Our target was a DUF3303 domain-containing protein from Hymenobacter, or possibly one domain of it. The site of interest was a face of beta strands, bordered by loops and a short stretch of helix. The binder was an antibody Fv, and its heavy and light chains are each numbered sequentially here.

The target sequence: MKLDAFKALHLYRQAEHLRHHGHLLAERRQDSFRLRLFALGDFYAEEWRVWDEERVLFIHLFQHPAGLRDYLDNIRLPEEL

The starting antibody: VH: QVQLVQSGAEVKKPGSSVKVSCKASGGTLRSFFISWVRQAPGQGLEWMGWIAAIRGITNYAQKFQGRVIITADESSNTAYMELNSLKSEDTAVYYCAKQKFVFDPNDPFYTTALLEIWGQGTMVTVSS VL: DIVLTQTPLSLPVSLGDQASISCRSSQSSLDGGFVSTVHWYLQKPGQSPKLLIYKTSNRASGVPDRFSGSGSGTDFTLKISRVEAEDLGVYFCSQAGHQLTMTFGAGTKLELK

A model of the two together, with the target as the first chain:
């Protein structure tokens, strides 16, 4: 699925698609937010949750690798394939 | 108690830019999503965009994409809205507002937002 | 994207009247039938807007019980059971869309006859 098509989905559909097709790269806490970073096709999806809630606030989308900078210490690399 | 105090009224010429400030007190801007909303004289409310201050992530209304820049400065606890290439139609009161997120206990993917706390507004007049 | 249509645009009343304001959303056709909600704000003359009703029917803190909200599908209503002088002003409905974007209805001016 291309970025523009994914961006147009309702949040429920986005989250369902990430469960089935997204590749979890990292998680982090940033103040009151819990963030989960996924790779999906040629773009990244960052799921935002309020820390004490299971509920998704929104999903931030980006394509440029510069958006990965905040996660560099936490990304799981495939070193043992 | 969170309060938002905005900069004073401005008079601008067409083609120029304006930058309105919105200083938070009683809370830390870093934890806020701040929206900007404008209201032309005698007209309704028009949402311009929001910023997630913690990351500087912005989302702009399509009408303002390319003309509006929303920023946040953690050290001064202040958000800013800059509107470029001003036209007479941009004459309005500009508000900043703190967003509140509302969840549904029966739908874990339902999230909406509302504007809980508003600044006092900043009149921007664009005239020759 | 989302368009909110408010009716009427002007609502002249006498004090003590009931008042009813309508907000129609374009959203449900976009989202394939997911339930939508609206929020209501009152802007009194010379003031910033203030939240009255959130998630269609919940009164904000300090809002009198003469204000009630309801709605189903794409049609939402704000009712004032007995209009008081402090209720005069412009009422806006609002809805969040994709990526927590927002839109407002054009407003309904509640004014004395």
């Amino acid at each position: 699925m291309k970025l523009d098509a994914f961006k147009a989905l309702h949040l429920y559909r986005q989250a369902e698609h990430l469960r089935h097709h997204g590749h979890l790269l990292a998680e982090r806490r940033q103040d009151s937010f819990r963030l989960r970073l996924f790779a999906l096709g040629d773009f990244y999806a960052e799921e935002w949750r309020v820390w004490d809630e299971e509920r998704v606030l929104f999903i931030h989308l980006f394509q440029h690798p510069a958006g990965l900078r905040d996660y560099l210490d936490n990304i799981r690399l495939p070193e043992e394939l | 108690q969170v309060q938002l105090v905005q900069s004073g009224a401005e008079v601008k010429k067409p083609g120029s830019s304006v930058k309105v400030s919105c200083k938070a007190s009683g809370g830390t801007l870093r934890s806020f999503f701040i929206s900007w909303v404008r209201q032309a004289p005698g007209q309704g409310l028009e949402w311009m965009g929001w910023i997630a201050a913690i990351r500087g992530i912005t989302n702009y209304a399509q009408k303002f994409q390319g003309r509006v820049i929303i920023t946040a400065d953690e050290s001064s606890n202040t958000a800013y809205m800059e509107l470029n290439s001003l036209k007479s139609e941009d004459t309005a009161v500009y508000y900043c507002a703190k967003q509140k997120f509302v969840f549904d206990p029966n739908d874990p993917f339902y999230t909406t937002a509302l504007l809980e706390i508003w600044g006092q507004g900043t009149m921007v007049t664009v005239s020759s | 994207d989302i368009v909110l249509t408010q009716t009427p645009l002007s609502l002249p009343v006498s004090l003590g009247d009931q008042a009813s304001i309508s907000c129609r959303s374009s959203q449900s056709s976009l989202d394939g039938g997911f339930v939508s909600t609206v929020h209501w704000y009152l802007q009194k003359p010379g003031q910033s807007p203030k939240l009255l009703i959130y998630k269609t029917s919940n009164r904000a803190s300090g809002v009198p019980d003469r204000f009630s909200g309801s709605g189903s599908g794409t049609d939402f209503t704000l009712k004032i059971s007995r209009v008081e002088a402090e209720d005069l002003g412009v009422y806006f409905c609002s809805q969040a869309g994709h990526q927590l974007t927002m839109t407002f209805g054009a407003g309904t001016k509640l004014e004395l006859k």

Nothing was measured in a laboratory: every structure was predicted, and every effect was judged from the modelled interface.

We begin at the edge of the site, where incorporating heavy p.Arg30His was predicted to leave affinity about the same. This CDR-H1 arginine had formed a salt bridge with target Asp31, which histidine only grazed. The bridge apparently contributed little, as is common for exposed charge pairs. Arginine stayed.

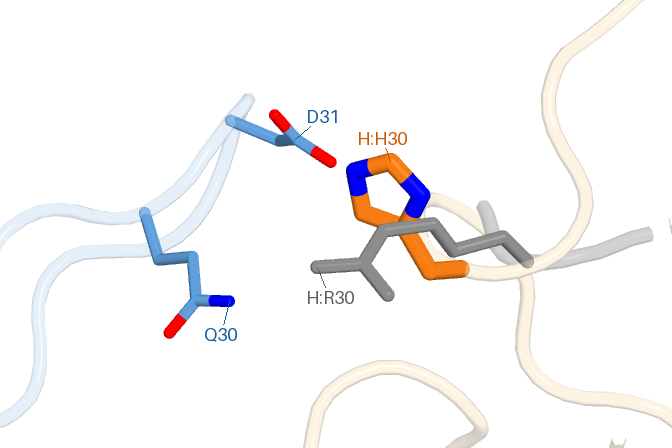
Heavy p.Arg30His near target Gln30 and Asp31, with the old side chain gray, the new one orange and target residues blue. In every panel, a dashed line is a polar contact in that particular model; the text counts only contacts that most of the models share.

By the model's reckoning, the heavy p.Phe33Met variant was a weaker binder than the best design so far. In CDR-H1, the phenylalanine had rested against target Phe33, Trp48 and Phe58. Methionine reached only Phe58, and light Leu100 lost its hold on that residue. A flexible chain may have fitted this aromatic cluster less well.

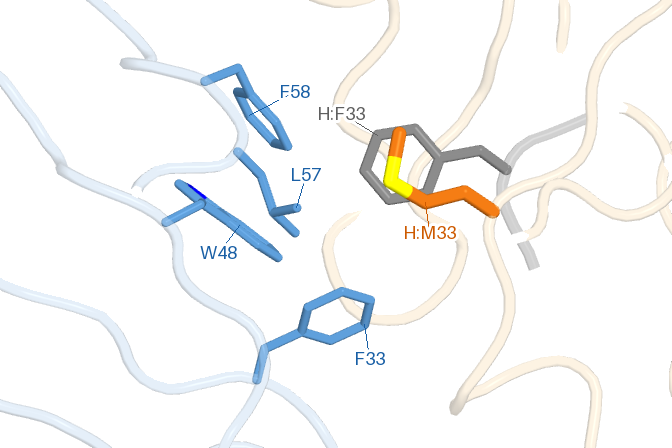
Heavy p.Phe33Met with target Phe33, Trp48, Leu57 and Phe58.

With heavy p.Phe33Asn, binding was expected to decrease sharply. The model could not place the antibody with confidence, so there were no new contacts to read. A small polar amide was plausibly a poor partner for those same aromatic rings, and phenylalanine remained.

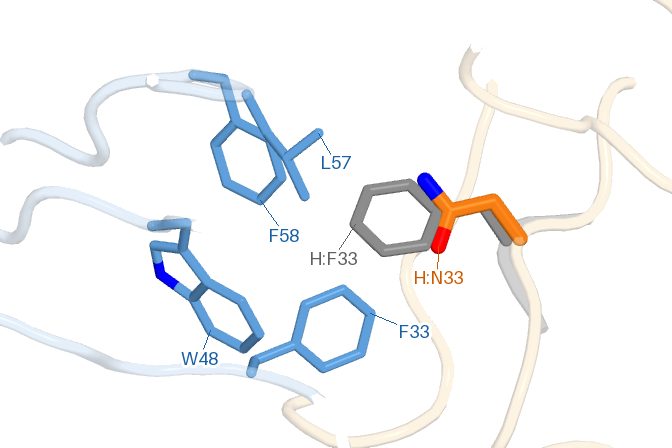
Heavy p.Phe33Asn with target Phe33, Trp48, Leu57 and Phe58.

When heavy p.Phe109Pro went into CDR-H3, predicted affinity held. Phenylalanine had leaned on target Tyr12, whereas proline lay against target Arg55. Heavy Phe103 left target Val50, and heavy Asp104 lost its hydrogen bond to the target Arg55 backbone. The loop seemed able to absorb these changes, but the substitution was not carried forward.

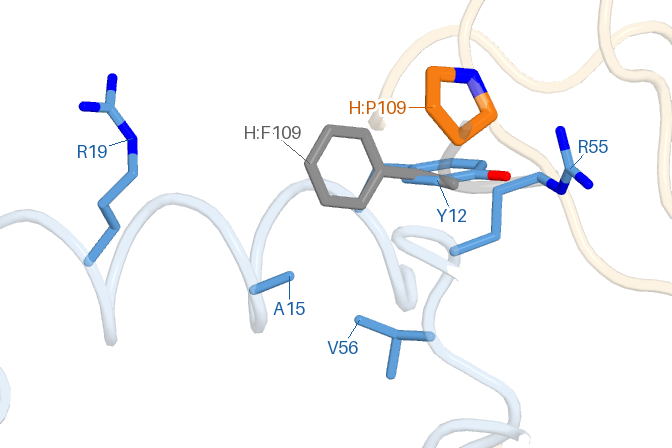
Heavy p.Phe109Pro with target Tyr12, Ala15, Arg19, Arg55 and Val56.

Incorporating heavy p.Ile57Phe in CDR-H2 was predicted to reduce affinity greatly. Isoleucine had fitted against target Trp48 and His60, and with phenylalanine no reliable pose emerged. The ring may have been too bulky for that spot, though no contacts could confirm it.

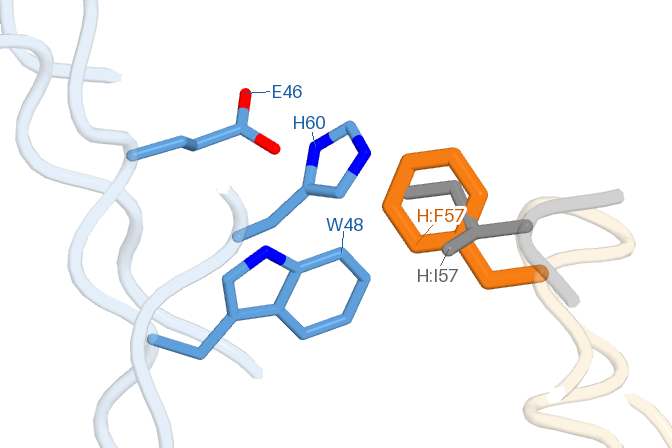
Heavy p.Ile57Phe with target Glu46, Trp48 and His60.

Turning to CDR-L3, the model rated the light p.Gln99Tyr variant a stronger binder. Glutamine had offered a hydrogen bond to the backbone of target Ile59. Tyrosine kept that bond, added one to target Gln14, and packed against target Lys7 and Phe58. Next door, light His98 gained a bond to the target Leu9 backbone, although light Phe34 let go of target Tyr12. A ring with a polar tip seemed to suit this meeting of helix and strand, and the variant became the best design so far.

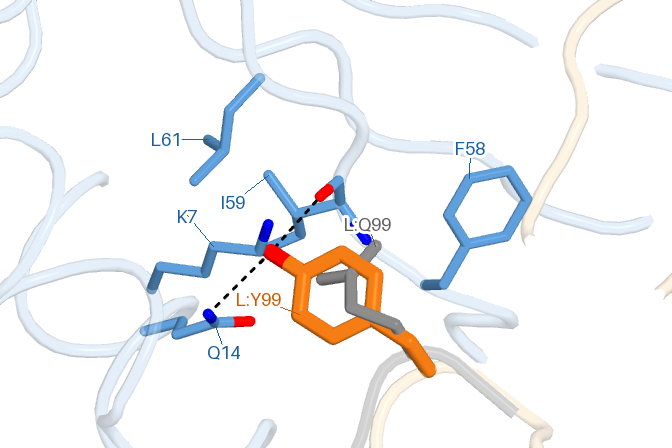
Light p.Gln99Tyr with target Lys7, Gln14, Phe58, Ile59 and Leu61.

Once heavy p.Phe103Leu was introduced, binding was expected to decrease. This CDR-H3 ring had covered target Val50, Glu53, Arg55 and Leu57. Leucine retained the charged residues but missed Val50 and Leu57, suggesting that it was too small to span the hydrophobic patch. Light Tyr99 also lost its contacts with target Phe58 and Ile59.

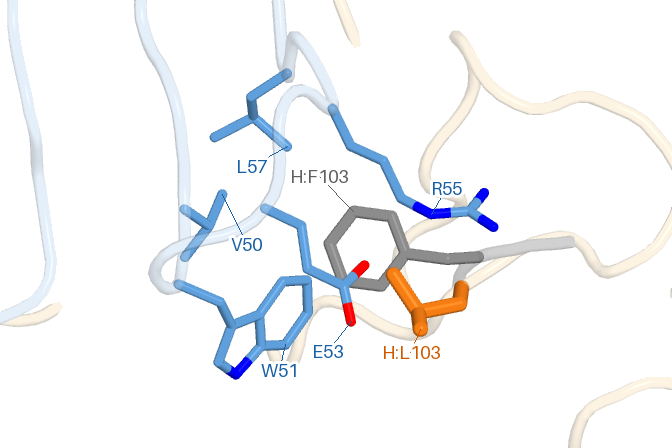
Heavy p.Phe103Leu with target Val50, Trp51, Glu53, Arg55 and Leu57.

With heavy p.Asp107Asn in CDR-H3, computed affinity stayed level. Aspartate had hydrogen-bonded to the backbone of target Arg55, while asparagine made no lasting contact. Light Asp31 gained a salt bridge to target Arg13, perhaps offsetting the loss. Aspartate was retained.

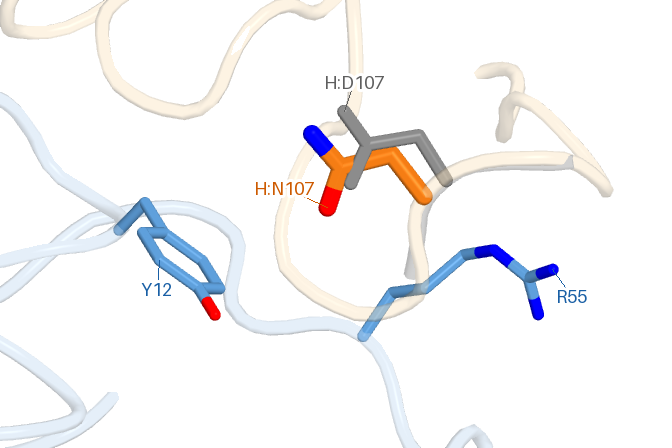
Heavy p.Asp107Asn with target Tyr12 and Arg55.

Incorporating light p.His98Ile was predicted to reduce affinity. The CDR-L3 histidine had bonded to the backbone of target Lys7 and Leu9. An isoleucine side chain cannot form hydrogen bonds, and it merely brushed that segment. Light Tyr99 lost its bonds to target Gln14 and Ile59 too, so a polar residue at 98 may have helped to seat the loop.

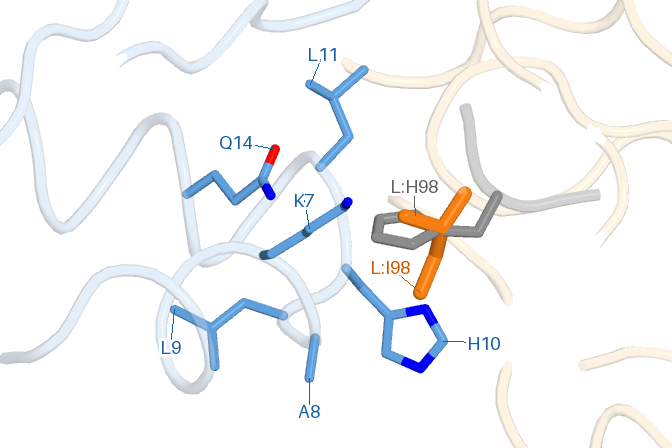
Light p.His98Ile with target Lys7, Ala8, Leu9, His10, Leu11 and Gln14.

The model judged the heavy p.Ile54His + p.Ile57Tyr variant a weaker binder. In CDR-H2, histidine kept target Gln30 and Trp48 but gave up target Asp31 and Phe33. Tyrosine preserved the packing on target Trp48 and His60 and added a hydrogen bond to target Glu46. Meanwhile heavy Arg55 came close to the like-charged target Arg28. The extra bond did not rescue the pair, and neither substitution could be blamed alone.

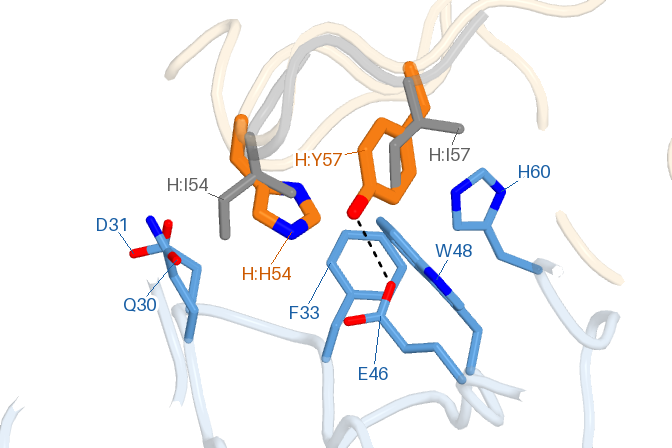
Heavy p.Ile54His + p.Ile57Tyr with target Gln30, Asp31, Phe33, Glu46, Trp48 and His60.

With heavy p.Arg55Glu + light p.Tyr99Phe, binding was expected to fall steeply, and the model found no trustworthy pose. The CDR-H2 arginine had made salt bridges with target Glu46 and Asp70, which glutamate would be likely to repel. Phenylalanine lacked the hydroxyl available for hydrogen bonding near target Gln14 and Ile59. Either loss could have mattered.

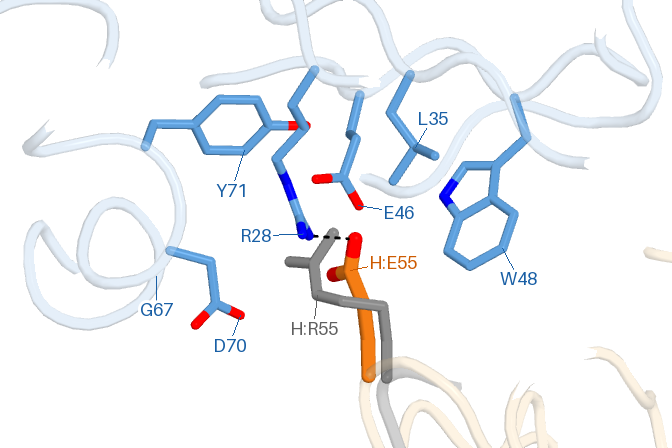
Heavy p.Arg55Glu with target Arg28, Leu35, Glu46, Trp48, Gly67, Asp70 and Tyr71.

When heavy p.Phe33Ile + light p.His98Gln went into the binder, predicted affinity rose. Isoleucine kept only target Phe33 from the aromatic cluster, while heavy Ile57 picked up target Phe58 and heavy Phe101 reached target Val50. Glutamine exchanged the bonds to the target Lys7 and Leu9 backbone for one to the Leu11 backbone, and it packed on Leu11, as light Tyr99 now did too. Heavy Ile54 lost target Asp31 and Phe33. The interface seemed to have resettled, with credit belonging to the pair, and both substitutions were carried forward. Evidently a ring at heavy 33 was dispensable in this setting.

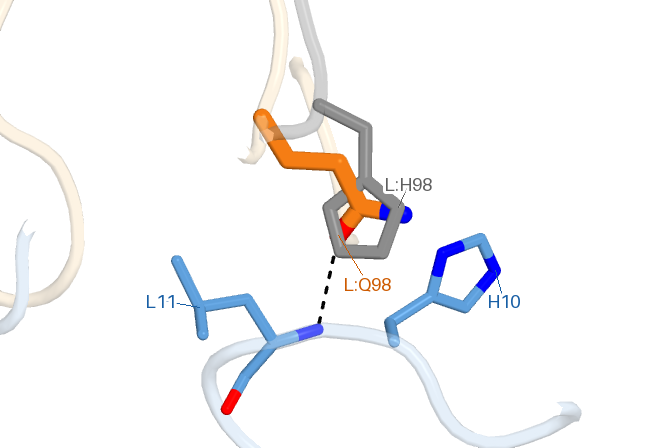
Light p.His98Gln with target His10 and Leu11, the old binder laid onto the new pose.

Incorporating light p.Tyr99Gln, a return to the starting residue, was predicted to reduce affinity. Glutamine still hydrogen-bonded to target Gln14 and the Ile59 backbone, and still touched target Phe58. What disappeared was the packing against target Leu11, Gln14 and Ile59, along with the contact of heavy Ile57 with Phe58. This suggested that tyrosine's advantage lay largely in its ring.

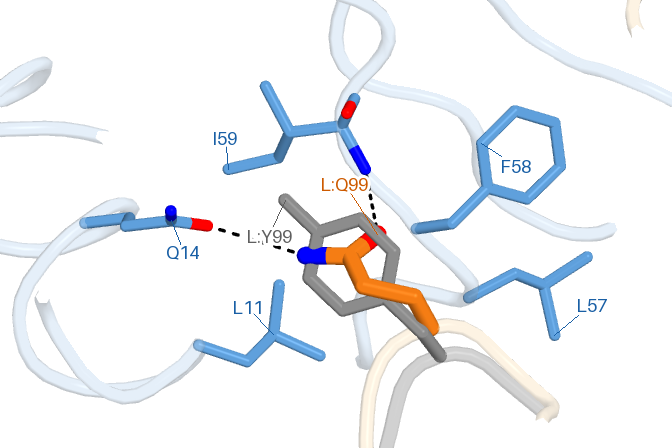
Light p.Tyr99Gln with target Leu11, Gln14, Leu57, Phe58 and Ile59.

Heavy p.Asp107Asn then came up again, and by the model's reckoning it now made a stronger binder than the best design so far. Like aspartate, asparagine bonded to the target Arg55 backbone, so its own contacts did not explain the gain. Heavy Thr111, however, gained hydrogen bonds to the backbone of target Arg55 and Val56, and heavy Phe101 reached target Phe33, while heavy Phe103 left target Arg55. Removing the charge may have let CDR-H3 settle better in this background. Asparagine was kept.

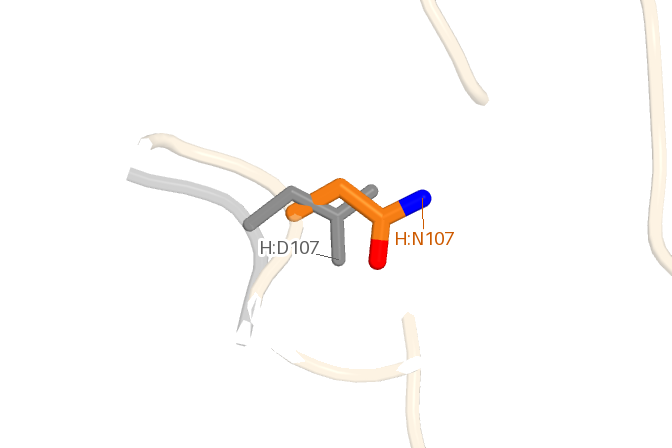
Heavy p.Asp107Asn, with no target residue near enough to be drawn.

Once heavy p.Arg55Lys + light p.Tyr99Gly were introduced, binding was expected to decrease greatly. Lysine maintained the salt bridges to target Glu46 and Asp70, though its packing shifted from target Gln30 and Asp70 toward Leu35. Glycine lost tyrosine's hydrogen bonds and nearly all its packing, hardly meeting target Phe58. That made glycine the likelier cause, but lysine was never tested alone.

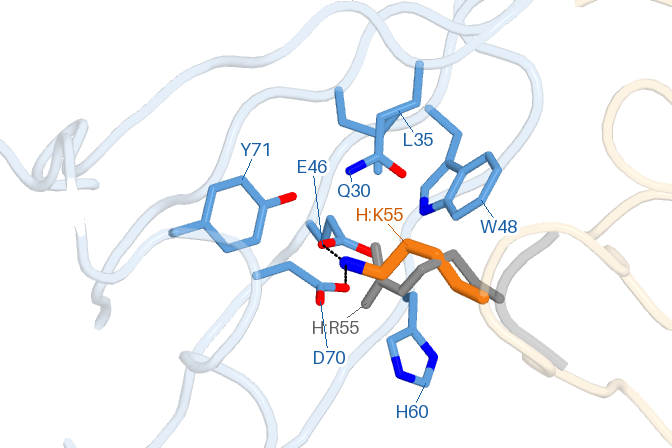
Heavy p.Arg55Lys with target Gln30, Leu35, Glu46, Trp48, His60, Asp70 and Tyr71.

With heavy p.Thr111Tyr in CDR-H3, modelled affinity fell. Threonine had packed on target Leu57 and bonded to the backbone of target Arg55 and Val56. Tyrosine spread over those residues and target Val50 and Glu53, but the hydrogen bonds vanished and heavy Phe103 lost Val50 and Glu53. The larger ring apparently took over a neighbor's place at the expense of a close backbone fit.

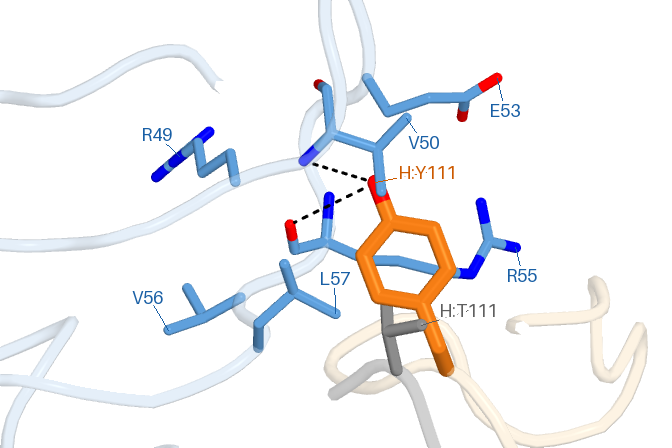
Heavy p.Thr111Tyr with target Arg49, Val50, Glu53, Arg55, Val56 and Leu57.

Incorporating light p.Gly32Tyr + p.Leu100Phe was predicted to reduce affinity greatly. In CDR-L1, where glycine had made no stable contact, tyrosine packed on target Tyr12 and Arg13 and hydrogen-bonded to the latter. In CDR-L3, phenylalanine kept target Leu57 but lost Phe58. Heavy Ile57 also left target Phe58, and heavy Ile33 and Phe101 left target Phe33. Together, the larger residues may have pried the antibody away from the aromatic cluster.

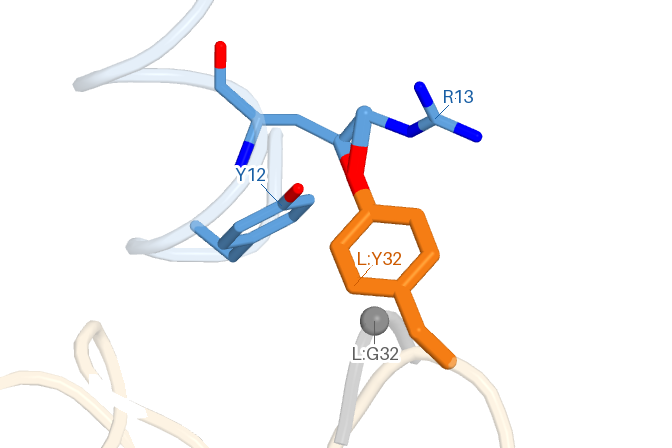
Light p.Gly32Tyr with target Tyr12 and Arg13.

The best design overall therefore carried heavy p.Phe33Ile + p.Asp107Asn and light p.His98Gln + p.Gln99Tyr. It was predicted to bind far better than the starting antibody, with a confidently modelled interface.

Its sequence: VH: QVQLVQSGAEVKKPGSSVKVSCKASGGTLRSFIISWVRQAPGQGLEWMGWIAAIRGITNYAQKFQGRVIITADESSNTAYMELNSLKSEDTAVYYCAKQKFVFDPNNPFYTTALLEIWGQGTMVTVSS VL: DIVLTQTPLSLPVSLGDQASISCRSSQSSLDGGFVSTVHWYLQKPGQSPKLLIYKTSNRASGVPDRFSGSGSGTDFTLKISRVEAEDLGVYFCSQAGQYLTMTFGAGTKLELK

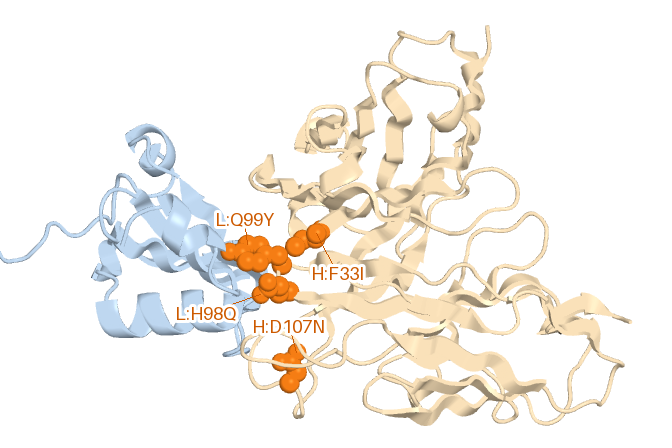
The final complex, with the target pale blue, the binder pale orange and side chains that differ from the start as orange spheres.

So what did this target want? The predictions favored hydrophobic cover over the strand face: isoleucines at heavy 33, 54 and 57 around target Phe33, Trp48 and Phe58, phenylalanines at heavy 101 and 103 over target Val50, and leucine at light 100 against target Leu57 and Phe58. Between helix and strand, they favored tyrosine at light 99, which combined packing with hydrogen bonds, beside a polar residue such as glutamine at light 98. The best design also kept a positive charge at heavy 55, facing target Glu46 and Asp70, and small polar residues at heavy 107 and 111 along the backbone of target Arg55 and Val56. Heavy 30 and 109 each tolerated the substitution tried.

The predictions argued against asparagine or methionine at heavy 33, aromatic bulk at heavy 57 or 111, smaller residues at heavy 103 or light 99, and isoleucine at light 98. From paired substitutions only, they also cautioned against an acid at heavy 55 and against enlarging light 32 and 100 together. New contacts at the rim did not appear to make up for a poorer fit at the aromatic center.